# Reading a Nanobody Interface on a Legionella Protein, Edit by Edit

The target is a DUF2188 domain-containing protein from the bacterium Legionella; "DUF" marks a domain of unknown function. The sequence used here may be just one domain of the full protein. The binder is a nanobody, a single antibody domain that makes most of its contacts through three loops, CDR1 to CDR3. Numbering is sequential along each chain, not an antibody scheme.

Target sequence: MNTNDYHVVPNNKIGGSDVKREQASRASRHFETQQKAIDAARKMSRRERTELFIHGMDGKILRRDSHGHDPVSSKG

Starting nanobody: QVQLVESGGGLVQPGRSLRLSCAASGYISRILYAAWYRQAPGKQRELVASILFDGETNYADSVKGRFTISRDNGKNTVYLQMNSLKPEDTAVYYCNVNGYDYWGQGTQVTVSS

This is the structural model for those sequences.
Amino acid sequence: MNTNDYHVVPNNKIGGSDVKREQASRASRHFETQQKAIDAARKMSRRERTELFIHGMDGKILRRDSHGHDPVSSKG
Amino acid sequence: QVQLVESGGGLVQPGRSLRLSCAASGYISRILYAAWYRQAPGKQRELVASILFDGETNYADSVKGRFTISRDNGKNTVYLQMNSLKPEDTAVYYCNVNGYDYWGQGTQVTVSS
């Protein structure tokens, strides 16, 4: 089932990163830093049980979080 | 296991056009990022064009206005329309899907009078 996943995409024009929905039903949200964008998107993706894709500067997918992971659990 | 098959290359005269296709198959659910790279003999592979899930595109300066990347979401297929071809476009062209480390054999484009 398609879940209209969340994406964090660098904004090469103004810096920072945008949070976008895969199926664009509303405008993207801009954040001044990638970490702020990730934090916001992770909260939303966990609530809606979607995947979260984090893109690099060239657009490639760098990371995929299915339900988000607590940063402490990823320190292993 | 993802297989990428590039096609559509050939030998053409300067100023002519070619349309490349990239068929993606295997364990791939959908295309969220697609790109075309090229590699000329003795040079590093370079990004030519890319397209994101929302339709946003980027192009190398050397091909802007001449090349157009597109995709068919229902067919897991990526395209590169190449117009006004120049000798410096001669290379093996490779597609990439989602930025994963899967590559096909590429398709040779040779532009020569």

Every structure and every binding outcome below is computed, not measured in a laboratory.

The site combines several surfaces. Target strands supply His7, Val9, Pro10, Lys20, Phe53 and His55, a mix of greasy, aromatic and positively charged groups. Asp5 and Glu22 add negative charge, and a loop from Met57 to Ile61 forms another edge. In the starting model, the nanobody's Arg30 pairs with target Asp5 and Glu22, its Asp54 and Glu56 both pair with target Lys20, and Leu32 and Phe53 sit against the strands.

Each design below is compared with the incumbent, the best design so far.

## 1. Methionine at 56, tyrosine at 58

This design puts methionine in place of Glu56 and tyrosine in place of Asn58, both in CDR2. Predicted affinity rises, and both edits are carried forward. Glu56 gives up its salt bridge to target Lys20, while Met56 rests on target Val9. Asn58 had no steady contact; Tyr58 now lies against target Asp58. Nearby, the nanobody's Ser50 gains a hydrogen bond to the backbone of Asp58, though Tyr37 loses one to Lys60. A likely reason is that the added nonpolar and aromatic surface outweighs the lost charge pair, but the two edits are not separated here.

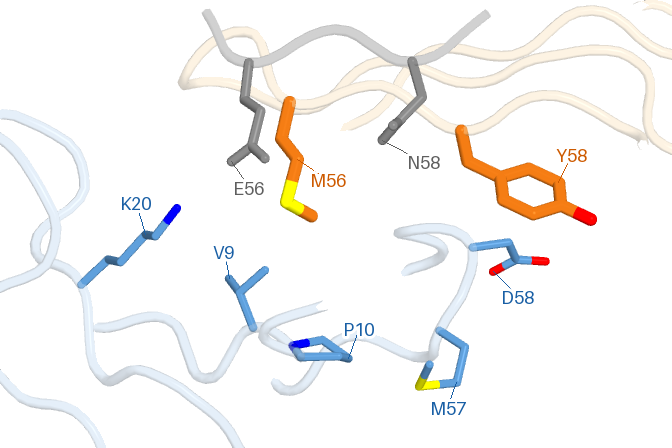
Methionine in place of Glu56 and tyrosine in place of Asn58, with the old side chains in gray, the new ones in orange and target residues including Val9, Lys20 and Asp58 in blue. Throughout, dashed lines are the polar contacts of just the one model drawn; the text goes by what most predictions agree on, which may be fewer bonds.

## 2. Tryptophan at 52, lysine at 58

Here tryptophan goes in place of Leu52 and lysine in place of Tyr58. The design ranks far lower in the predictions, so the incumbent stays. Leu52 touched target Val9 and Gly59; Trp52 trades Val9 for Asp58. Lys58 loses the steady contact that Tyr58 had with Asp58, and Ser50's hydrogen bond there goes too. Phe53 picks up Val9 and His55, which evidently does not compensate. Tryptophan's bulk may disturb this edge, but the pair leaves the blame shared.

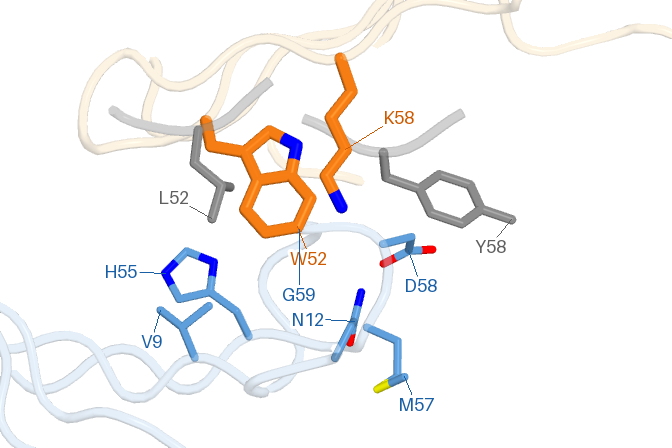
Tryptophan in place of Leu52 and lysine in place of Tyr58, near target Val9, Asp58 and Gly59.

## 3. Serine at 30, arginine at 56

Serine replaces Arg30 in CDR1, and arginine replaces Met56 in CDR2. Predicted binding is greatly reduced, and neither edit is kept. In the incumbent, Arg30 forms salt bridges with target Asp5 and Glu22 and also touches Asn2, while Met56 covers Val9. For the new design, the model cannot place either residue reliably against the target. Serine is small and uncharged, so it cannot replace arginine's charge pairing, a plausible part of the loss. How much comes from Arg56 is unknown.

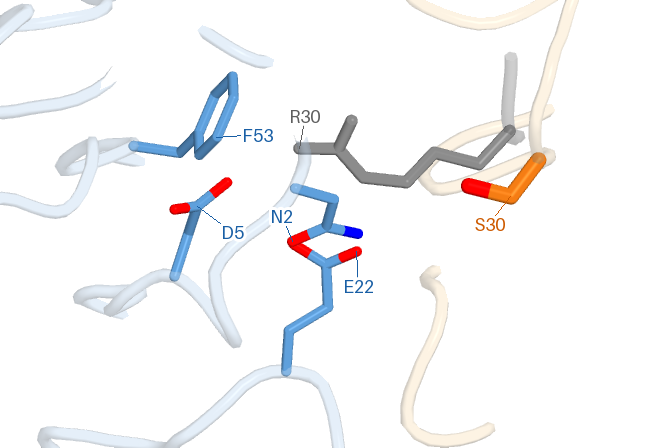
Serine in place of Arg30, laid onto the earlier design's pose, near target Asp5 and Glu22.

## 4. Tryptophan at 53

A single edit in CDR2 puts tryptophan in place of Phe53. The design ranks higher in the predictions and becomes the incumbent. Phe53 already lies against target His7, Lys20 and Glu22. Trp53 keeps all three neighbors and adds a hydrogen bond from its side chain to the backbone of Glu22. Tryptophan is aromatic like phenylalanine but larger, and it can also hydrogen-bond, which probably explains the gain.

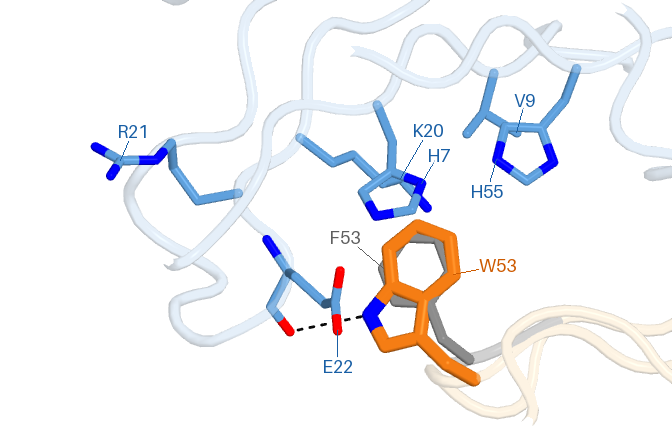
Tryptophan in place of Phe53, beside target His7, Lys20 and Glu22.

## 5. Phenylalanine at 32

Phenylalanine takes the place of Leu32 in CDR1. Predicted affinity falls, and the incumbent holds. Leu32 touches target His7, Glu22, Phe53 and Ile61; Phe32 keeps the first three but loses Ile61. Changes also appear farther off: Ser50 loses its hydrogen bond to the backbone of Asp58, while Tyr33 gains one to the backbone of Gly59. The larger ring may fit this spot less well than leucine, at some cost to the contacts around it.

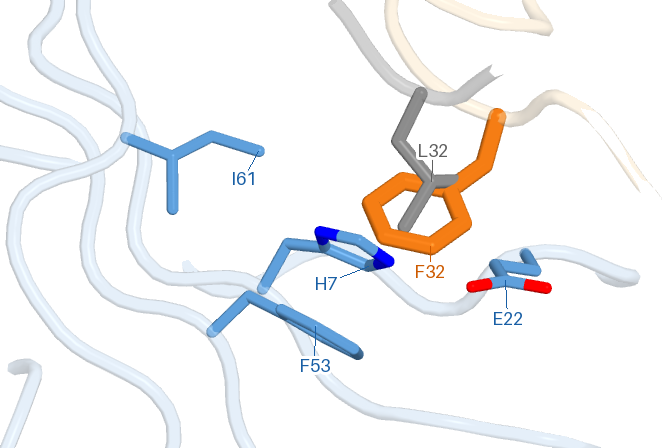
Phenylalanine in place of Leu32, near target His7, Glu22, Phe53 and Ile61.

## 6. Phenylalanine at 54, asparagine at 100

Phenylalanine replaces Asp54 in CDR2, and asparagine replaces Tyr100 in CDR3. Predicted binding is improved, and both edits are carried forward. Asp54 held a salt bridge with target Lys20; Phe54 instead covers both Lys20 and Val9. Met56 also gains contact with Pro10. Residue 100 has no steady target contact before or after. The extra greasy surface over Val9 is a reasonable explanation, although the design does not isolate it from the change at 100.

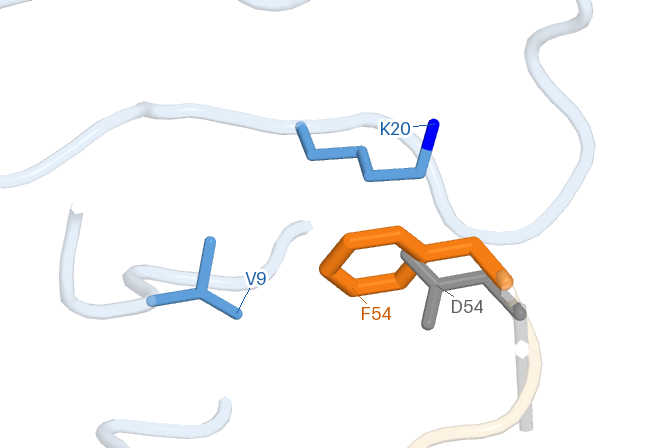
Phenylalanine in place of Asp54, over target Val9 and Lys20.

## 7. Lysine at 58

Lysine in place of Tyr58 returns, this time alone. The design ranks lower in the predictions, and Tyr58 stays. Lys58 still lies against target Asp58, but elsewhere Trp53 loses its contact with Lys20 and Met56 loses Pro10. Opposite charges might suggest a good match with Asp58, yet the model shows no salt bridge. Losing tyrosine's aromatic ring is the likelier cost.

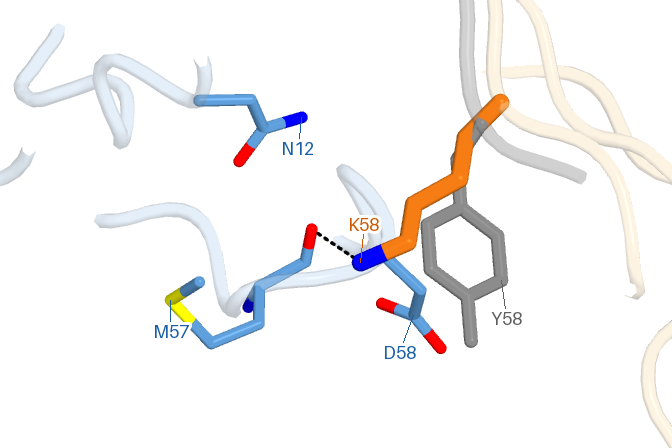
Lysine in place of Tyr58, near target Asn12, Met57 and Asp58.

## 8. Histidine at 53, alanine at 98

Histidine goes in place of Trp53, and alanine in place of Asn98 in CDR3. Predicted affinity falls sharply, so both edits are dropped. Trp53 spans target His7, Lys20 and Glu22 and hydrogen-bonds to Glu22's backbone; His53 only grazes Glu22. Asn98's light touch on Ile61 disappears with alanine. Arg30 and Leu32 also lose their packing against Glu22. Histidine's smaller ring probably leaves much of tryptophan's surface unfilled, though Ala98 may contribute.

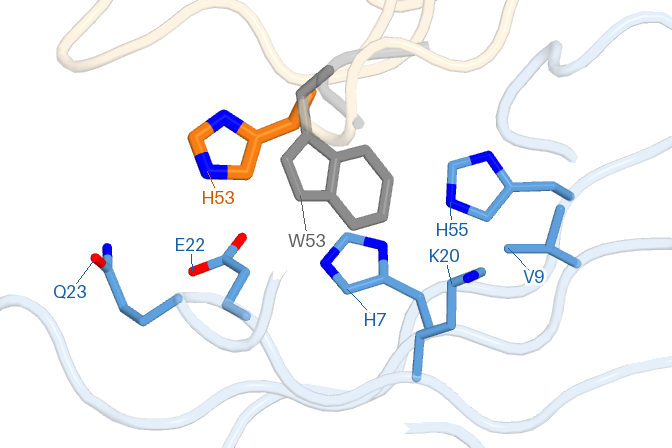
Histidine in place of Trp53, near target His7, Lys20 and Glu22.

## 9. Tyrosine at 52, histidine at 53

This design combines tyrosine in place of Leu52 with histidine in place of Trp53. It ranks far lower in the predictions, and the incumbent remains. Leu52 sits on target Gly59, next to Trp53 and its broad contact with His7, Lys20 and Glu22. After the edits, neither residue has a dependable modelled position at the interface. Both the bulkier Tyr52 and the smaller His53 could be at fault, and this pair cannot tell them apart.

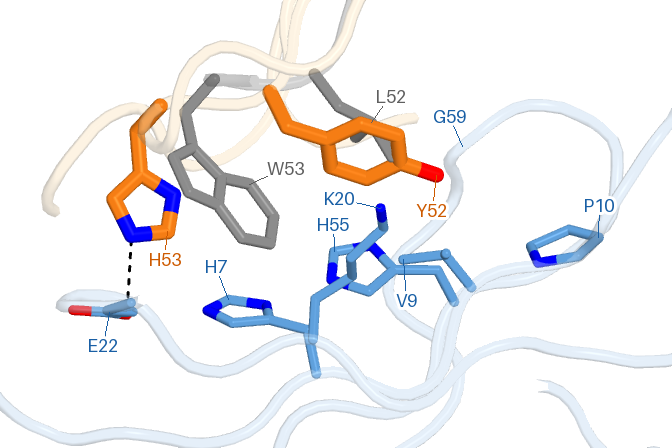
Tyrosine in place of Leu52 and histidine in place of Trp53, near target His7, Glu22 and Gly59.

## 10. Glutamine at 33

Glutamine replaces Tyr33 in CDR1. Predicted binding is reduced, and the edit is not kept. Both side chains touch the same target residues, Gly59 and Lys60, so the list of contacts does not explain the drop. Glutamine does lack tyrosine's aromatic ring, and a poorer quality of contact is one possible reason.

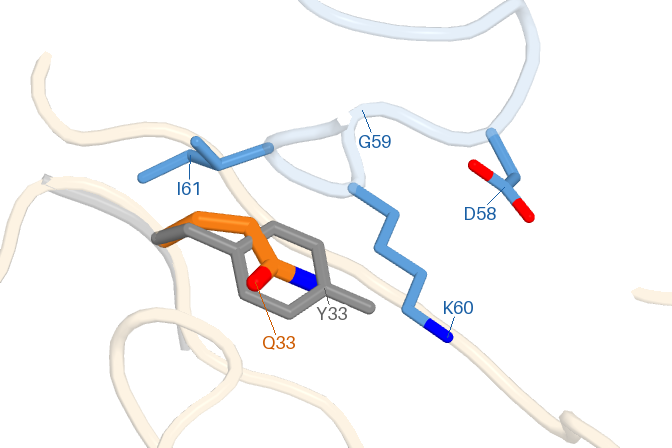
Glutamine in place of Tyr33, beside target Gly59 and Lys60.

## 11. Tyrosine at 54

Tyrosine goes in place of Phe54, adding one hydroxyl group to the ring. Predicted affinity is essentially unchanged, and the incumbent stays. Tyr54 covers target Val9 and Lys20 just as Phe54 does. The shared aromatic ring probably does most of the work, with the hydroxyl making little difference.

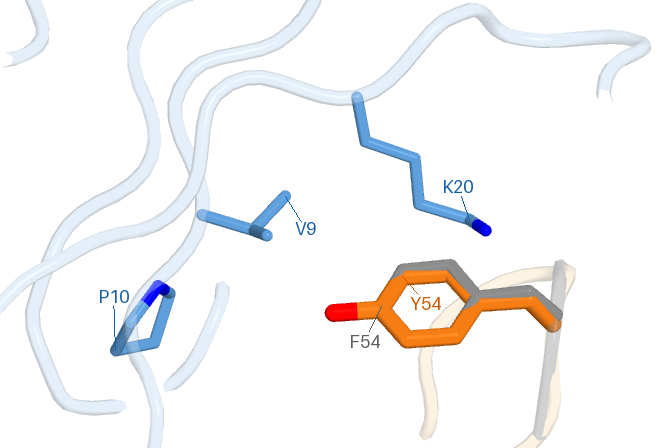
Tyrosine in place of Phe54, over target Val9 and Lys20.

## 12. Leucine at 58

Leucine takes the place of Tyr58. The design ranks lower in the predictions, leaving the incumbent in place. Where Tyr58 lies firmly against target Asp58, Leu58 makes only slight contact with Met57 and Asp58. Trp53 gains a contact with Val9, but this does not make up the difference. Leucine is greasy but smaller and not aromatic, which again suggests that the ring matters here.

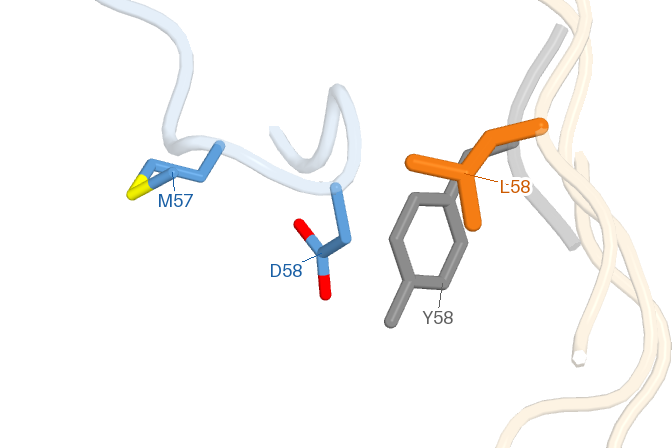
Leucine in place of Tyr58, near target Met57 and Asp58.

## 13. Methionine at 32, valine at 33

Two neighbors in CDR1 change together: methionine replaces Leu32, and valine replaces Tyr33. Predicted binding drops by a wide margin, and both edits are rejected. Met32 keeps target His7, Glu22 and Phe53 but loses Ile61. Val33 reaches Ile61 but abandons Gly59 and Lys60, the residues Tyr33 covers. Valine is much smaller than tyrosine, which may account for some of the loss; the share due to Met32 is unresolved.

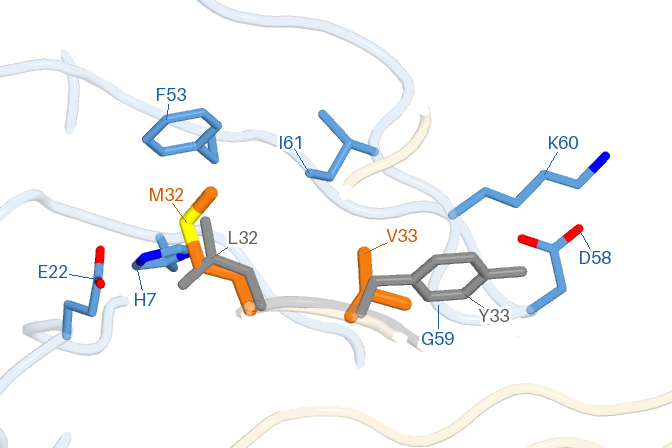
Methionine in place of Leu32 and valine in place of Tyr33, near target Phe53, Gly59, Lys60 and Ile61.

## 14. Phenylalanine at 53

Phenylalanine goes in place of Trp53, now with Phe54 and Asn100 in the background. Predicted affinity falls, and tryptophan stays. Phe53 still touches target His7 and Glu22, but it loses Lys20 and the hydrogen bond to Glu22's backbone. Met56 also loses Pro10. Phenylalanine is smaller and has no polar group to offer, a likely reason for the lower rank.

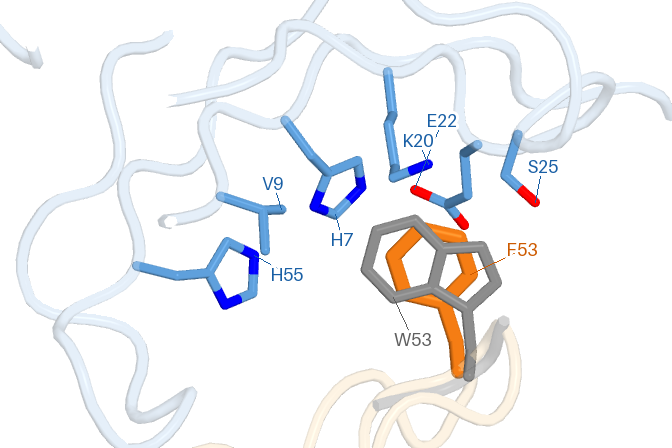
Phenylalanine in place of Trp53, near target His7, Lys20 and Glu22.

## 15. Phenylalanine at 52

Phenylalanine replaces Leu52, with no other change. The design ranks far lower in the predictions, and the edit is discarded. Leu52 rests on target Gly59, whereas the model finds no trustworthy placement for Phe52. The larger aromatic side chain may simply be too big for this position.

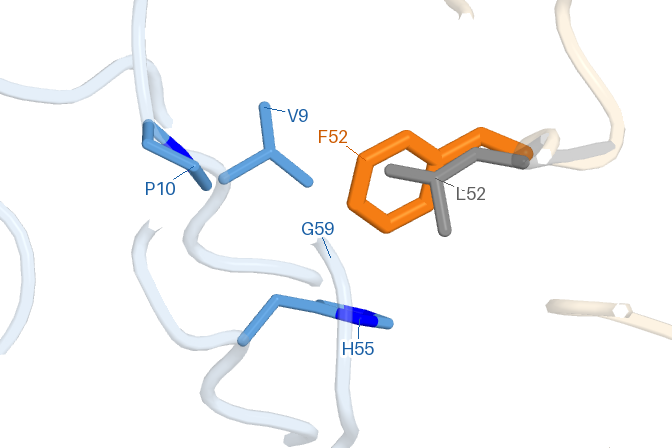
Phenylalanine in place of Leu52, near target Val9, His55 and Gly59.

## 16. Asparagine at 54, phenylalanine at 98

Asparagine replaces Phe54, and phenylalanine replaces Asn98. Predicted binding is strongly reduced, so the incumbent stands. Phe54 covers target Val9 and Lys20, while Asn98 makes only marginal contact with Ile61. In the new design, neither side chain can be positioned with confidence. Small, polar asparagine is a poor substitute for a greasy ring over Val9, but the bulky Phe98 could be equally responsible.

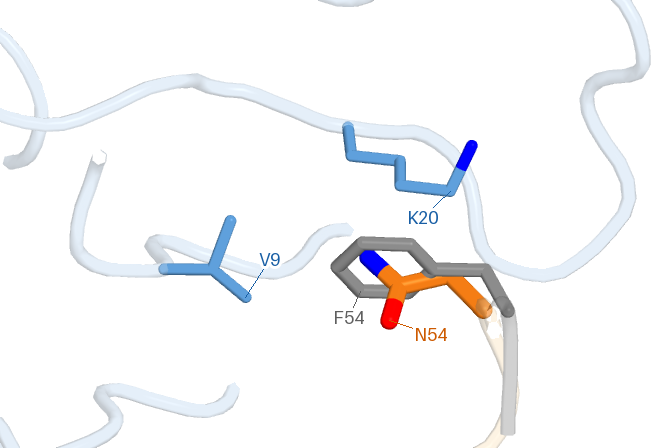
Asparagine in place of Phe54, laid onto the earlier design's pose, near target Val9 and Lys20.

## The best design

The best design is the one reached in design 6. Relative to the start it carries Trp53, Phe54, Met56, Tyr58 and Asn100, and its predicted affinity is far higher.

Final nanobody: QVQLVESGGGLVQPGRSLRLSCAASGYISRILYAAWYRQAPGKQRELVASILWFGMTYYADSVKGRFTISRDNGKNTVYLQMNSLKPEDTAVYYCNVNGNDYWGQGTQVTVSS

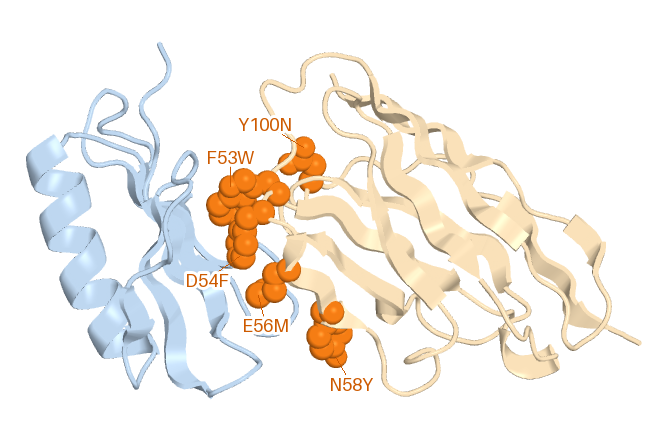
The whole final complex, with the target in pale blue, the nanobody in pale orange and the side chains that differ from the start as orange spheres.

## What this target wants from a binder

The predictions favor a broad, largely aromatic CDR2 surface, supported by CDR1. At 53, tryptophan suits the patch formed by target His7, Lys20 and Glu22. It outranks phenylalanine in two backgrounds, and both designs with histidine there fare far worse, though each carries a second edit. At 54, phenylalanine and tyrosine are about equal over Val9 and Lys20. At 58, tyrosine against Asp58 is preferred to lysine or leucine, each tested alone.

Position 52 calls for leucine. Phenylalanine alone is strongly disfavored, and the designs with tryptophan or tyrosine, each paired with another edit, also rank far lower. Bulky rings are best avoided there.

In CDR1, leucine at 32 is preferred to phenylalanine, and tyrosine at 33 to glutamine. The methionine and valine versions were tested only together. Arg30 offers a positive charge to target Asp5 and Glu22 and looks worth keeping, but its only replacement came with a second edit.

Some positions stay uncertain. Met56 arrived with Tyr58, and its replacement by arginine came with the loss of Arg30. Asn98 barely meets Ile61 and was changed only in pairs, while residue 100 makes no steady contact and its effect was never isolated.

One broader lesson is that charge pairing is not always the best use of a position. Both acidic partners of target Lys20 gave way to greasy side chains in designs predicted to bind better, although each swap came with another edit.